User: What surface does this minibinder cover on its target, a YecA family protein from Rhodospirillales?

Target: MEGGAGHRARCRGPGGMSKSGANATTTAAKPMLSAGELEAYLRARGRAAPVSCLDGLDGYLTAVLIGPKFIDPQLWLGQLLGERALLATEETREYLAIQAVVHHHNRLSETMAQFPYLYRPQLPTHHAGGLDPIFWSLGFLMATRLAPRAWKSMANPDKPEHATFQALHPLLISTAPIADADIPALAKAILDLREHFKARRNRSMR

Starting binder: MSEEERFFEKIIRAYELLMELKDGEISEEELIKLLDEDPILRAIFNAFAKRWIERYPGKNKEKYERILRKE

Computed backbone of the complex, before any changes:
């Protein structure tokens, strides 16, 4: 009776678990835009957004995170994605964009706080070699405009943060490519500013 | 205003001009006039425009190339 020779995988319904579980998770729950989708979203906002690309976003969020003043997330999310996007309901493209930006912000914050030895500014390759700072610099500078009086001390040579700001010149006020070997010093300068401003930022939260 | 702060203002201004050109809110002729008046602004604008074309090739490429050639 039973064909012992042809031991074929029985065509019992494919245990509903593998089919339903995988398909439902994969298709039903999109937690956020992908990196490419987020970049396209930012670029589509044109002049309404302070940044148009992911390296610009990284610079923007870096300044938000390390700066001398706490910035309410509604303010920087609203500037990045539009104030109307803050009213978006779940599963809209605007909601998924918010989740992607918040994810990037939180990963950046975690890296700086818990894994500083892994931190580096996210810069793309320059076509002529090295790393391209130009949109990262723009993003950083745009975020400083959220608290321009608080950031003015960076330009004051009598303030201790001024020397660290000068160390960041290749990243902030130059259009020239950055050698990869120079990135560790720039990352250290960013982390030094984060630590320098920590008490000042915490006081601004009250 | 410090020299650094003036440079920062030019970075932001150059990007704003790139976006205005992209959106058709400034003419090529008006843009070239502004860039001719400020060599530092022109250098920054050219850097932004070159990177933009490299990342996002499209219908605006010829417009940017014309402006870059008129240095």
């Amino acid at each position: 009776m039973e064909g012992g020779a042809g031991h074929r995988a029985r065509c019992r319904g494919p245990g509903g678990m593998s089919k339903s579980g995988a398909n439902a998770t994969t298709t039903a729950a999109k937690p956020m835009l992908s990196a490419g989708e987020l970049e396209a979203y930012l670029r589509a906002r044109g002049r309404a957004a302070p940044v148009s690309c992911l390296d610009g976003l990284d610079g923007y969020l870096t300044a938000v995170l390390i700066g001398p003043k706490f910035i309410d997330p509604q303010l920087w999310l609203g500037q990045l994605l539009g104030e109307r996007a803050l009213l978006a309901t779940e599963e809209t493209r605007e909601y998924l964009a918010i989740q992607a930006v918040v994810h990037h912000h939180n990963r950046l914050s975690e890296t700086m706080a818990q894994f500083p030895y892994l931190y580096r500014p996210q810069l793309p390759t320059h076509h002529a070699g090295g790393l391209d700072p130009i949109f990262w610099s723009l993003g950083f500078l745009m975020a400083t405009r959220l608290a321009p009086r608080a950031w003015k001390s960076m330009a004051n040579p009598d303030k201790p943060e001024h020397a660290t700001f000068q160390a960041l010149h290749p990243l902030l006020i130059s259009t020239a490519p950055i050698a990869d070997a120079d990135i560790p010093a720039l990352a250290k300068a960013i982390l030094d500013l984060r630590e320098h401003f920590k008490a000042r930022r915490n006081r601004s939260m009250r | 205003m410090s020299e650094e702060e003036r440079f920062f203002e030019k970075i932001i201004r150059a990007y704003e001009l790139l976006m205005e050109l992209k959106d058709g809110e400034i003419s090529e002729e008006e843009l070239i006039k502004l860039l001719d008046e400020d060599p530092i602004l022109r250098a920054i604008f050219n850097a932004f425009a070159k990177r933009w074309i490299e990342r996002y090739p499209g219908k605006n490429k010829e417009k940017y190339e014309r402006i870059l050639r008129k240095e």

Reply: It covers a hydrophobic patch that includes target I134, F135, L138, L141 and I173, bordered by charged residues such as R47, D132 and R145. The binder lays its first and third helices across it. All structures and binding effects discussed here are computed, not measured.

User: With the starting design as the reference, would binder mutation I11T count as affinity-maturing?

Reply: Yes, it is predicted to mature affinity. In the first helix, isoleucine and threonine both rest against target L141, while binder E4 gains contact with target I173. These contacts leave it unclear why the smaller, more polar residue helps. This candidate becomes the reference.

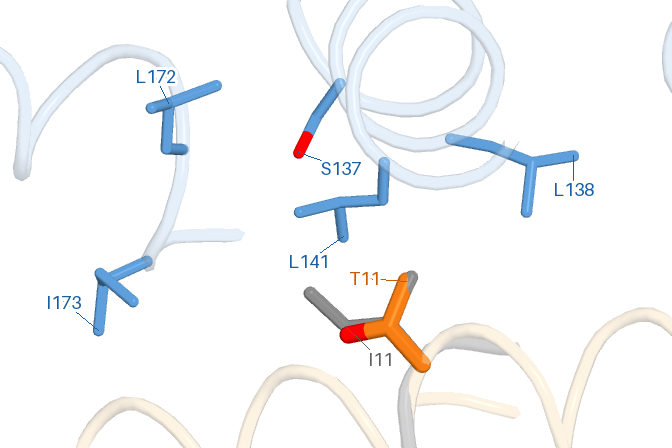
I11T near target L138, L141 and I173, with the old side chain gray, the new one orange and target residues blue. Only one of the repeated predictions is pictured each time, with dashes for its possible hydrogen bonds; the text follows the consensus of the predictions, so the two can differ.

User: True or false: the F7R candidate and the reference bind about equally?

Reply: False; it is predicted to bind worse. The first-helix phenylalanine lies against target I173, which arginine only grazes. Despite new contacts elsewhere, binder E4, F8 and Y15 each lose some packing. A charged side chain probably suits this hydrophobic spot poorly.

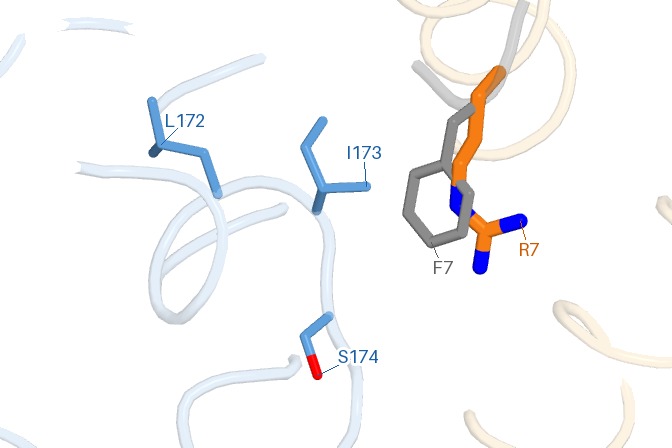
F7R beside target L172, I173 and S174.

User: Would F8A with M19I make a stronger or a weaker candidate?

Reply: Stronger, the predictions suggest. Both sit in the first helix. Alanine keeps target L141 but gives up F165, L172 and I173, while isoleucine keeps target R47 and adds G46. Binder F7 gains target S174, and binder R51 loses target I134 and T175. This comparison cannot assign credit to either mutation, and both join I11T in the reference.

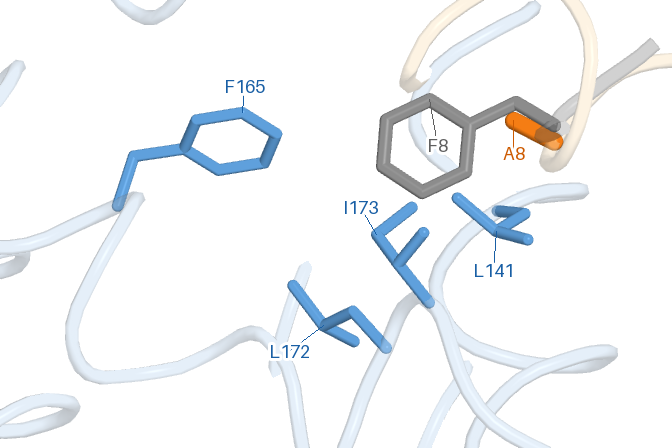
F8A among target L141, F165, L172 and I173.

User: Could A47I give the binder a tighter hold?

Reply: No, a far looser hold is predicted. This third-helix alanine touches target T175, and isoleucine reaches I134 as well. However, binder R51 stops packing against target D132, and binder E4 and F7 lose contacts too. The branched side chain may disturb how the helices sit.

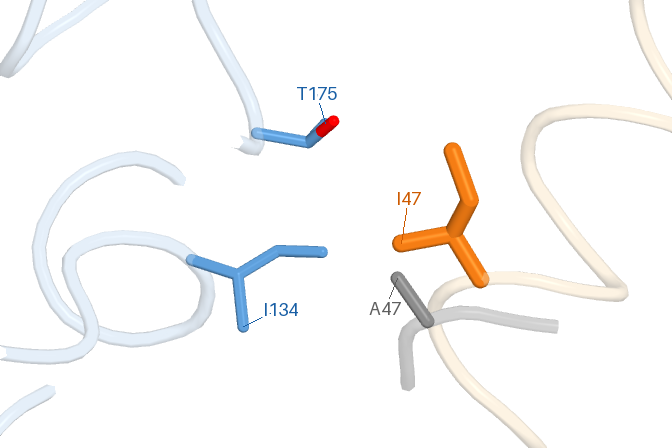
A47I next to target I134 and T175.

User: Relative to the reference, would A8F be expected to raise or lower binding?

Reply: Lower it, most likely, according to the prediction. Phenylalanine again reaches beyond target L141 to F165, L172 and I173, but binder F7 loses target S174. This reversal isolates position 8 and favors alanine in this background, despite its more limited contact. Perhaps a small residue lets the helix settle better.

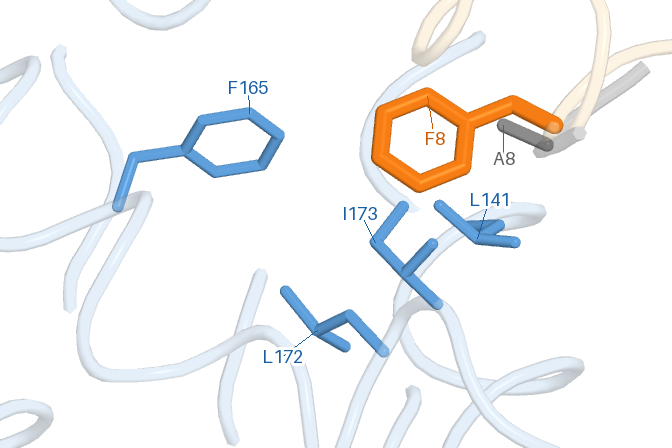
A8F facing target L141, F165, L172 and I173.

User: Would E4P with E20D be an affinity-maturing change?

Reply: No, predicted affinity stays flat. Near the start of the first helix, proline keeps target F165 and I173 but loses H169. The shorter aspartate retains the salt bridge to target R47 without packing against it, and binder R55 loses its bridge to target D132. Neither mutation is kept.

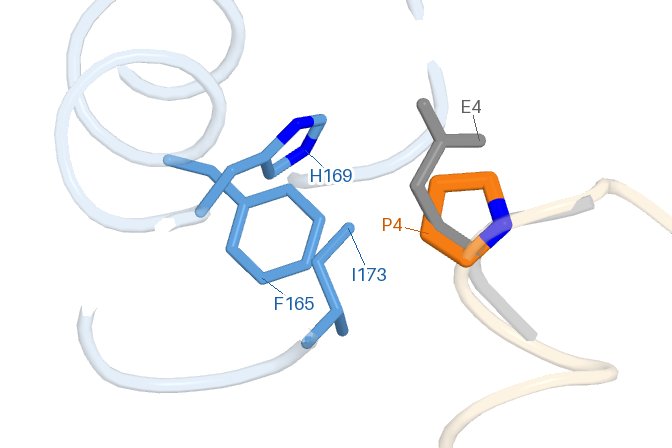
E4P near target F165, H169 and I173.

User: Suppose I claim that I19Q with I44L binds about as well as the reference. True or false?

Reply: True, modelled binding is about equal. Glutamine stays against target R47 but leaves G46. In the third helix, leucine rests on target T175, where isoleucine only brushes I134 and T175. The mutations could be individually neutral or could cancel out. The reference stands.

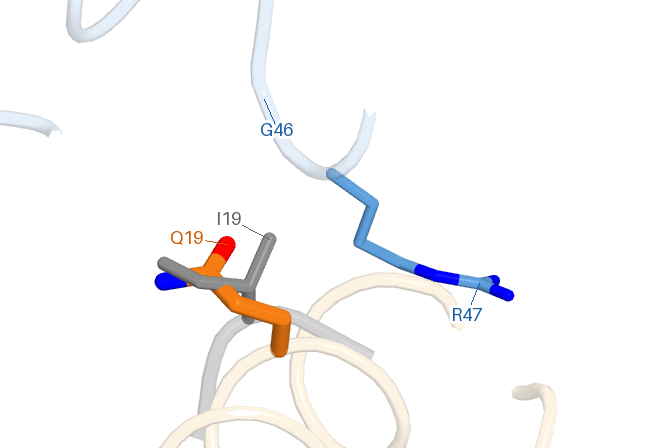
I19Q alongside target G46 and R47.

User: Is F48L a stronger or a weaker candidate for binding?

Reply: Weaker, it seems from the prediction. The third-helix phenylalanine spans target I134, F135 and L138, and leucine falls short of L138. Other contacts shift, including loss of the salt bridge from binder R55 to target D132. Leucine is hydrophobic, but probably fills this patch less fully.

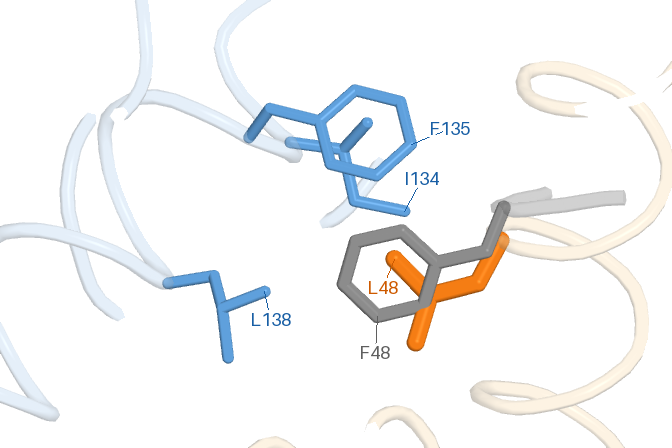
F48L against target I134, F135 and L138.

User: Might A47Q tighten the hold on the target?

Reply: No, the computed hold stays similar. Like alanine, glutamine contacts target T175. Size alone therefore seems not to explain the isoleucine result: flexible glutamine may bend aside, whereas isoleucine branches right beside the backbone. Alanine stays.

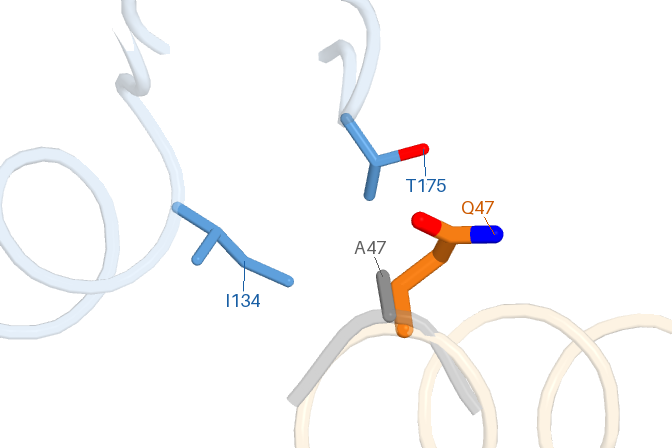
A47Q beside target I134 and T175.

User: Should F7Y raise or lower binding compared with the reference?

Reply: Neither; binding is expected to be unchanged. Both rings lie against target I173 and S174. Tyrosine apparently preserves the useful aromatic surface, while its hydroxyl offers no evident benefit, and the mutation is not kept.

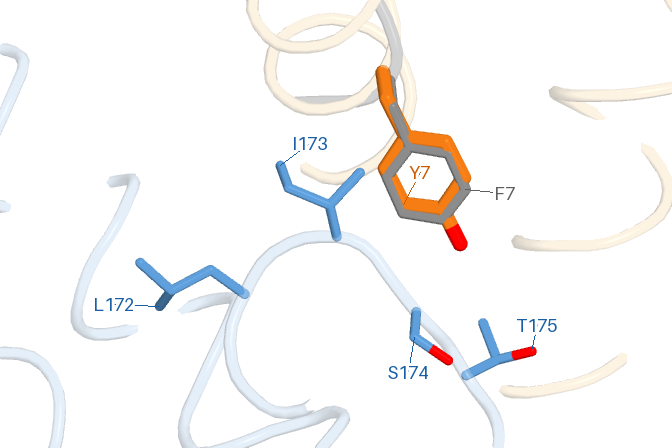
F7Y near target L172, I173, S174 and T175.

User: Does E16K qualify as affinity-maturing?

Reply: No, modelled affinity is level. The first-helix glutamate forms salt bridges with target R47 and R145, whereas lysine merely skims target M142. The contacts do not explain why reversing the charge is tolerated, though exposed salt bridges often contribute little because water competes for the charges. The reference keeps glutamate.

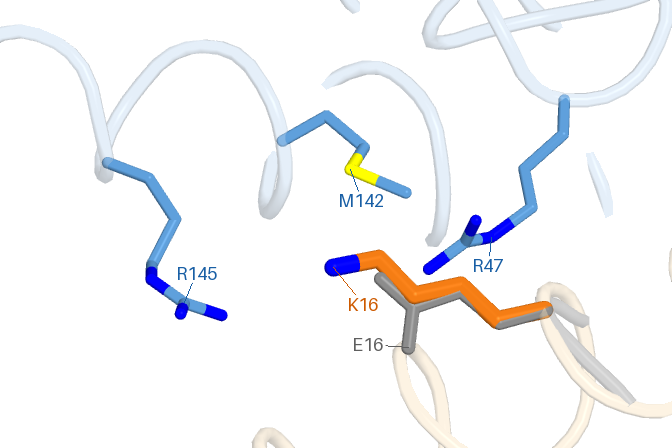
E16K with target R47, M142 and R145.

User: The F48N candidate binds about as well as the reference: true or false?

Reply: False; its predicted binding is far worse. Asparagine hardly reaches target I134 and F135 and loses L138 altogether. Binder Y15 also loses target F135, and binder E4 loses target I173. Together with the leucine result, this suggests that position 48 needs both bulk and hydrophobicity.

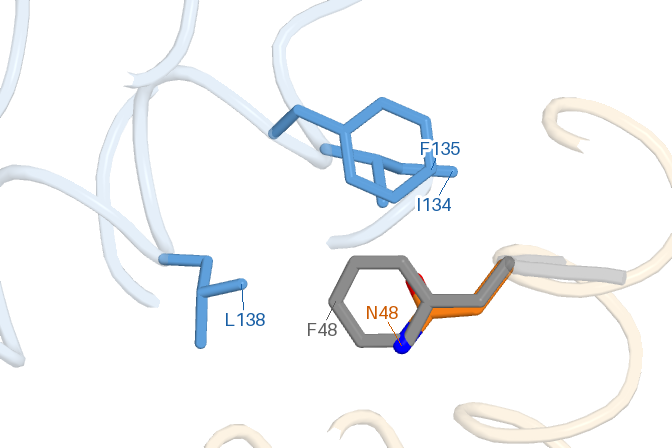
F48N facing target I134, F135 and L138.

User: Would Y56F give a stronger or a weaker candidate?

Reply: Neither; the two look equivalent in the predictions. This loop residue still leans on target R43, but removing the hydroxyl costs a hydrogen bond to target E39. Binder R55 switches its salt bridge from target D132 to E39 and meets target C53, which may compensate. Tyrosine remains.

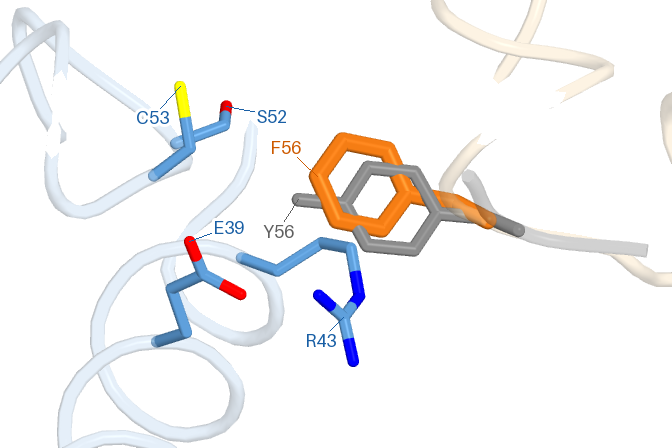
Y56F among target E39, R43, S52 and C53.

User: Could E54L make the binder hold on more tightly?

Reply: No, a similar hold is expected. Leucine in the third helix settles against target H127, which glutamate scarcely meets. Extra contact at this edge of the site seems to be worth little, and the reference is unchanged.

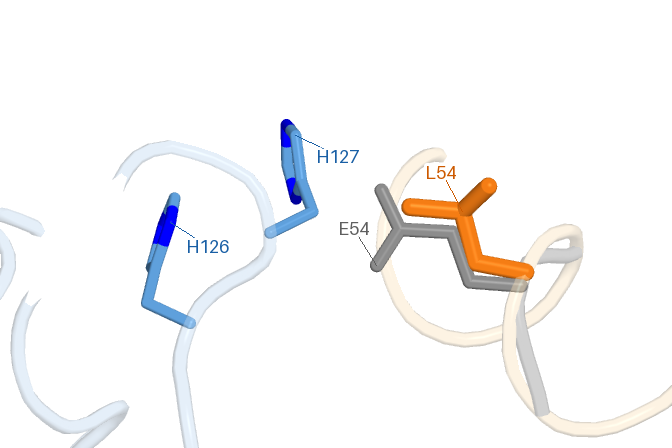
E54L next to target H126 and H127.

User: Would you expect Y15T to raise or lower binding relative to the reference?

Reply: Most likely lower it, and by a large predicted margin. This first-helix tyrosine hydrogen-bonds to the side chain and backbone of target S52 while nestling against target F135 and L138. The threonine candidate cannot be placed reliably on the target, so its contacts are unknown. Threonine has a hydroxyl too, but presumably lacks the reach and ring surface to do both jobs.

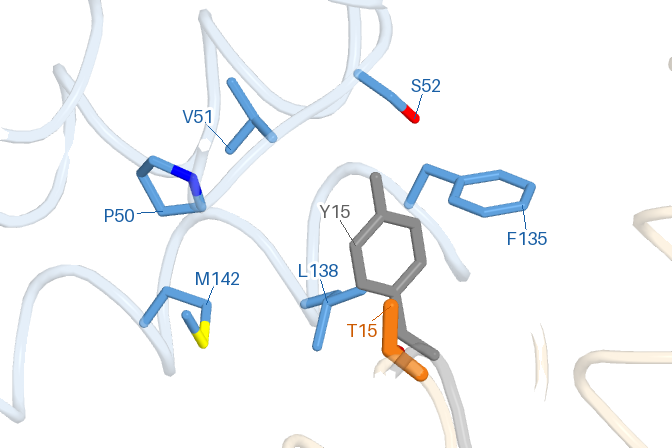
Y15T with target P50, V51, S52, F135, L138 and M142.

User: Would F7S be considered an affinity-maturing mutation?

Reply: No, it erodes predicted affinity. Serine gives up target I173 and S174 and makes no lasting contact of its own. Binder E4 also loses its packing, although binder R51 regains target I134 and T175. Alongside the arginine and tyrosine results, this suggests that a ring here helps seat the start of the first helix.

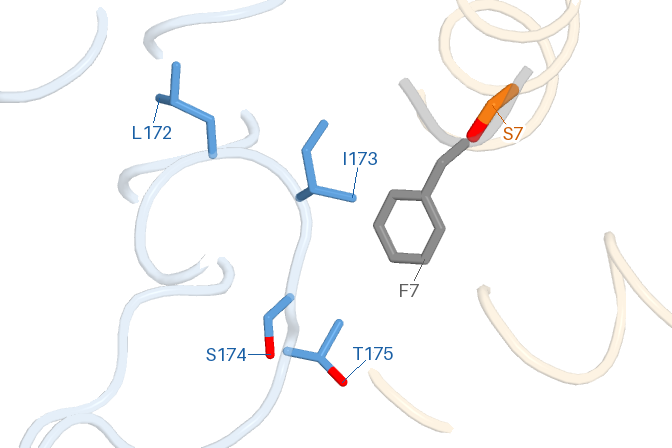
F7S beside target L172, I173, S174 and T175.

User: Which design comes out best overall?

Reply: The candidate carrying F8A, I11T and M19I. It is predicted to bind far better than the starting design, and its interface is modelled with confidence.

Final binder: MSEEERFAEKTIRAYELLIELKDGEISEEELIKLLDEDPILRAIFNAFAKRWIERYPGKNKEKYERILRKE

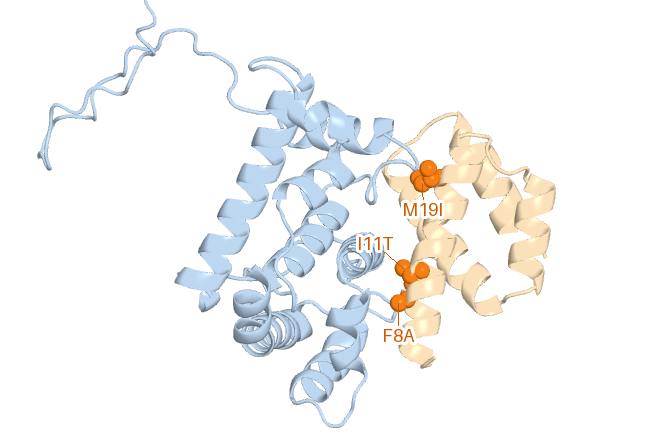
The whole final complex, with the target pale blue, the binder pale orange and the side chains from F8A, I11T and M19I as orange spheres.

User: What does this target want from a binder?

Reply: The predictions favor aromatic side chains at binder positions 15, 48 and 7. Y15 combines packing against target F135 and L138 with hydrogen bonds to target S52. Binder F48 covers target I134, F135 and L138, and either phenylalanine or tyrosine at position 7 covers target I173 and S174.

Nearby on the binder, they favor alanine over phenylalanine at 8 and threonine over isoleucine at 11. Isoleucine at 19 is carried along without a demonstrated benefit of its own. The mutations tried at binder 16, 54 and 56 make little predicted difference, as do the pairs at 4 and 20 and at 19 and 44.

The predictions argue against shrinking binder Y15 or F48, replacing the ring at 7 with arginine or serine, and putting isoleucine at 47, where alanine or glutamine fits. Added contact alone is a poor guide to predicted binding on this surface.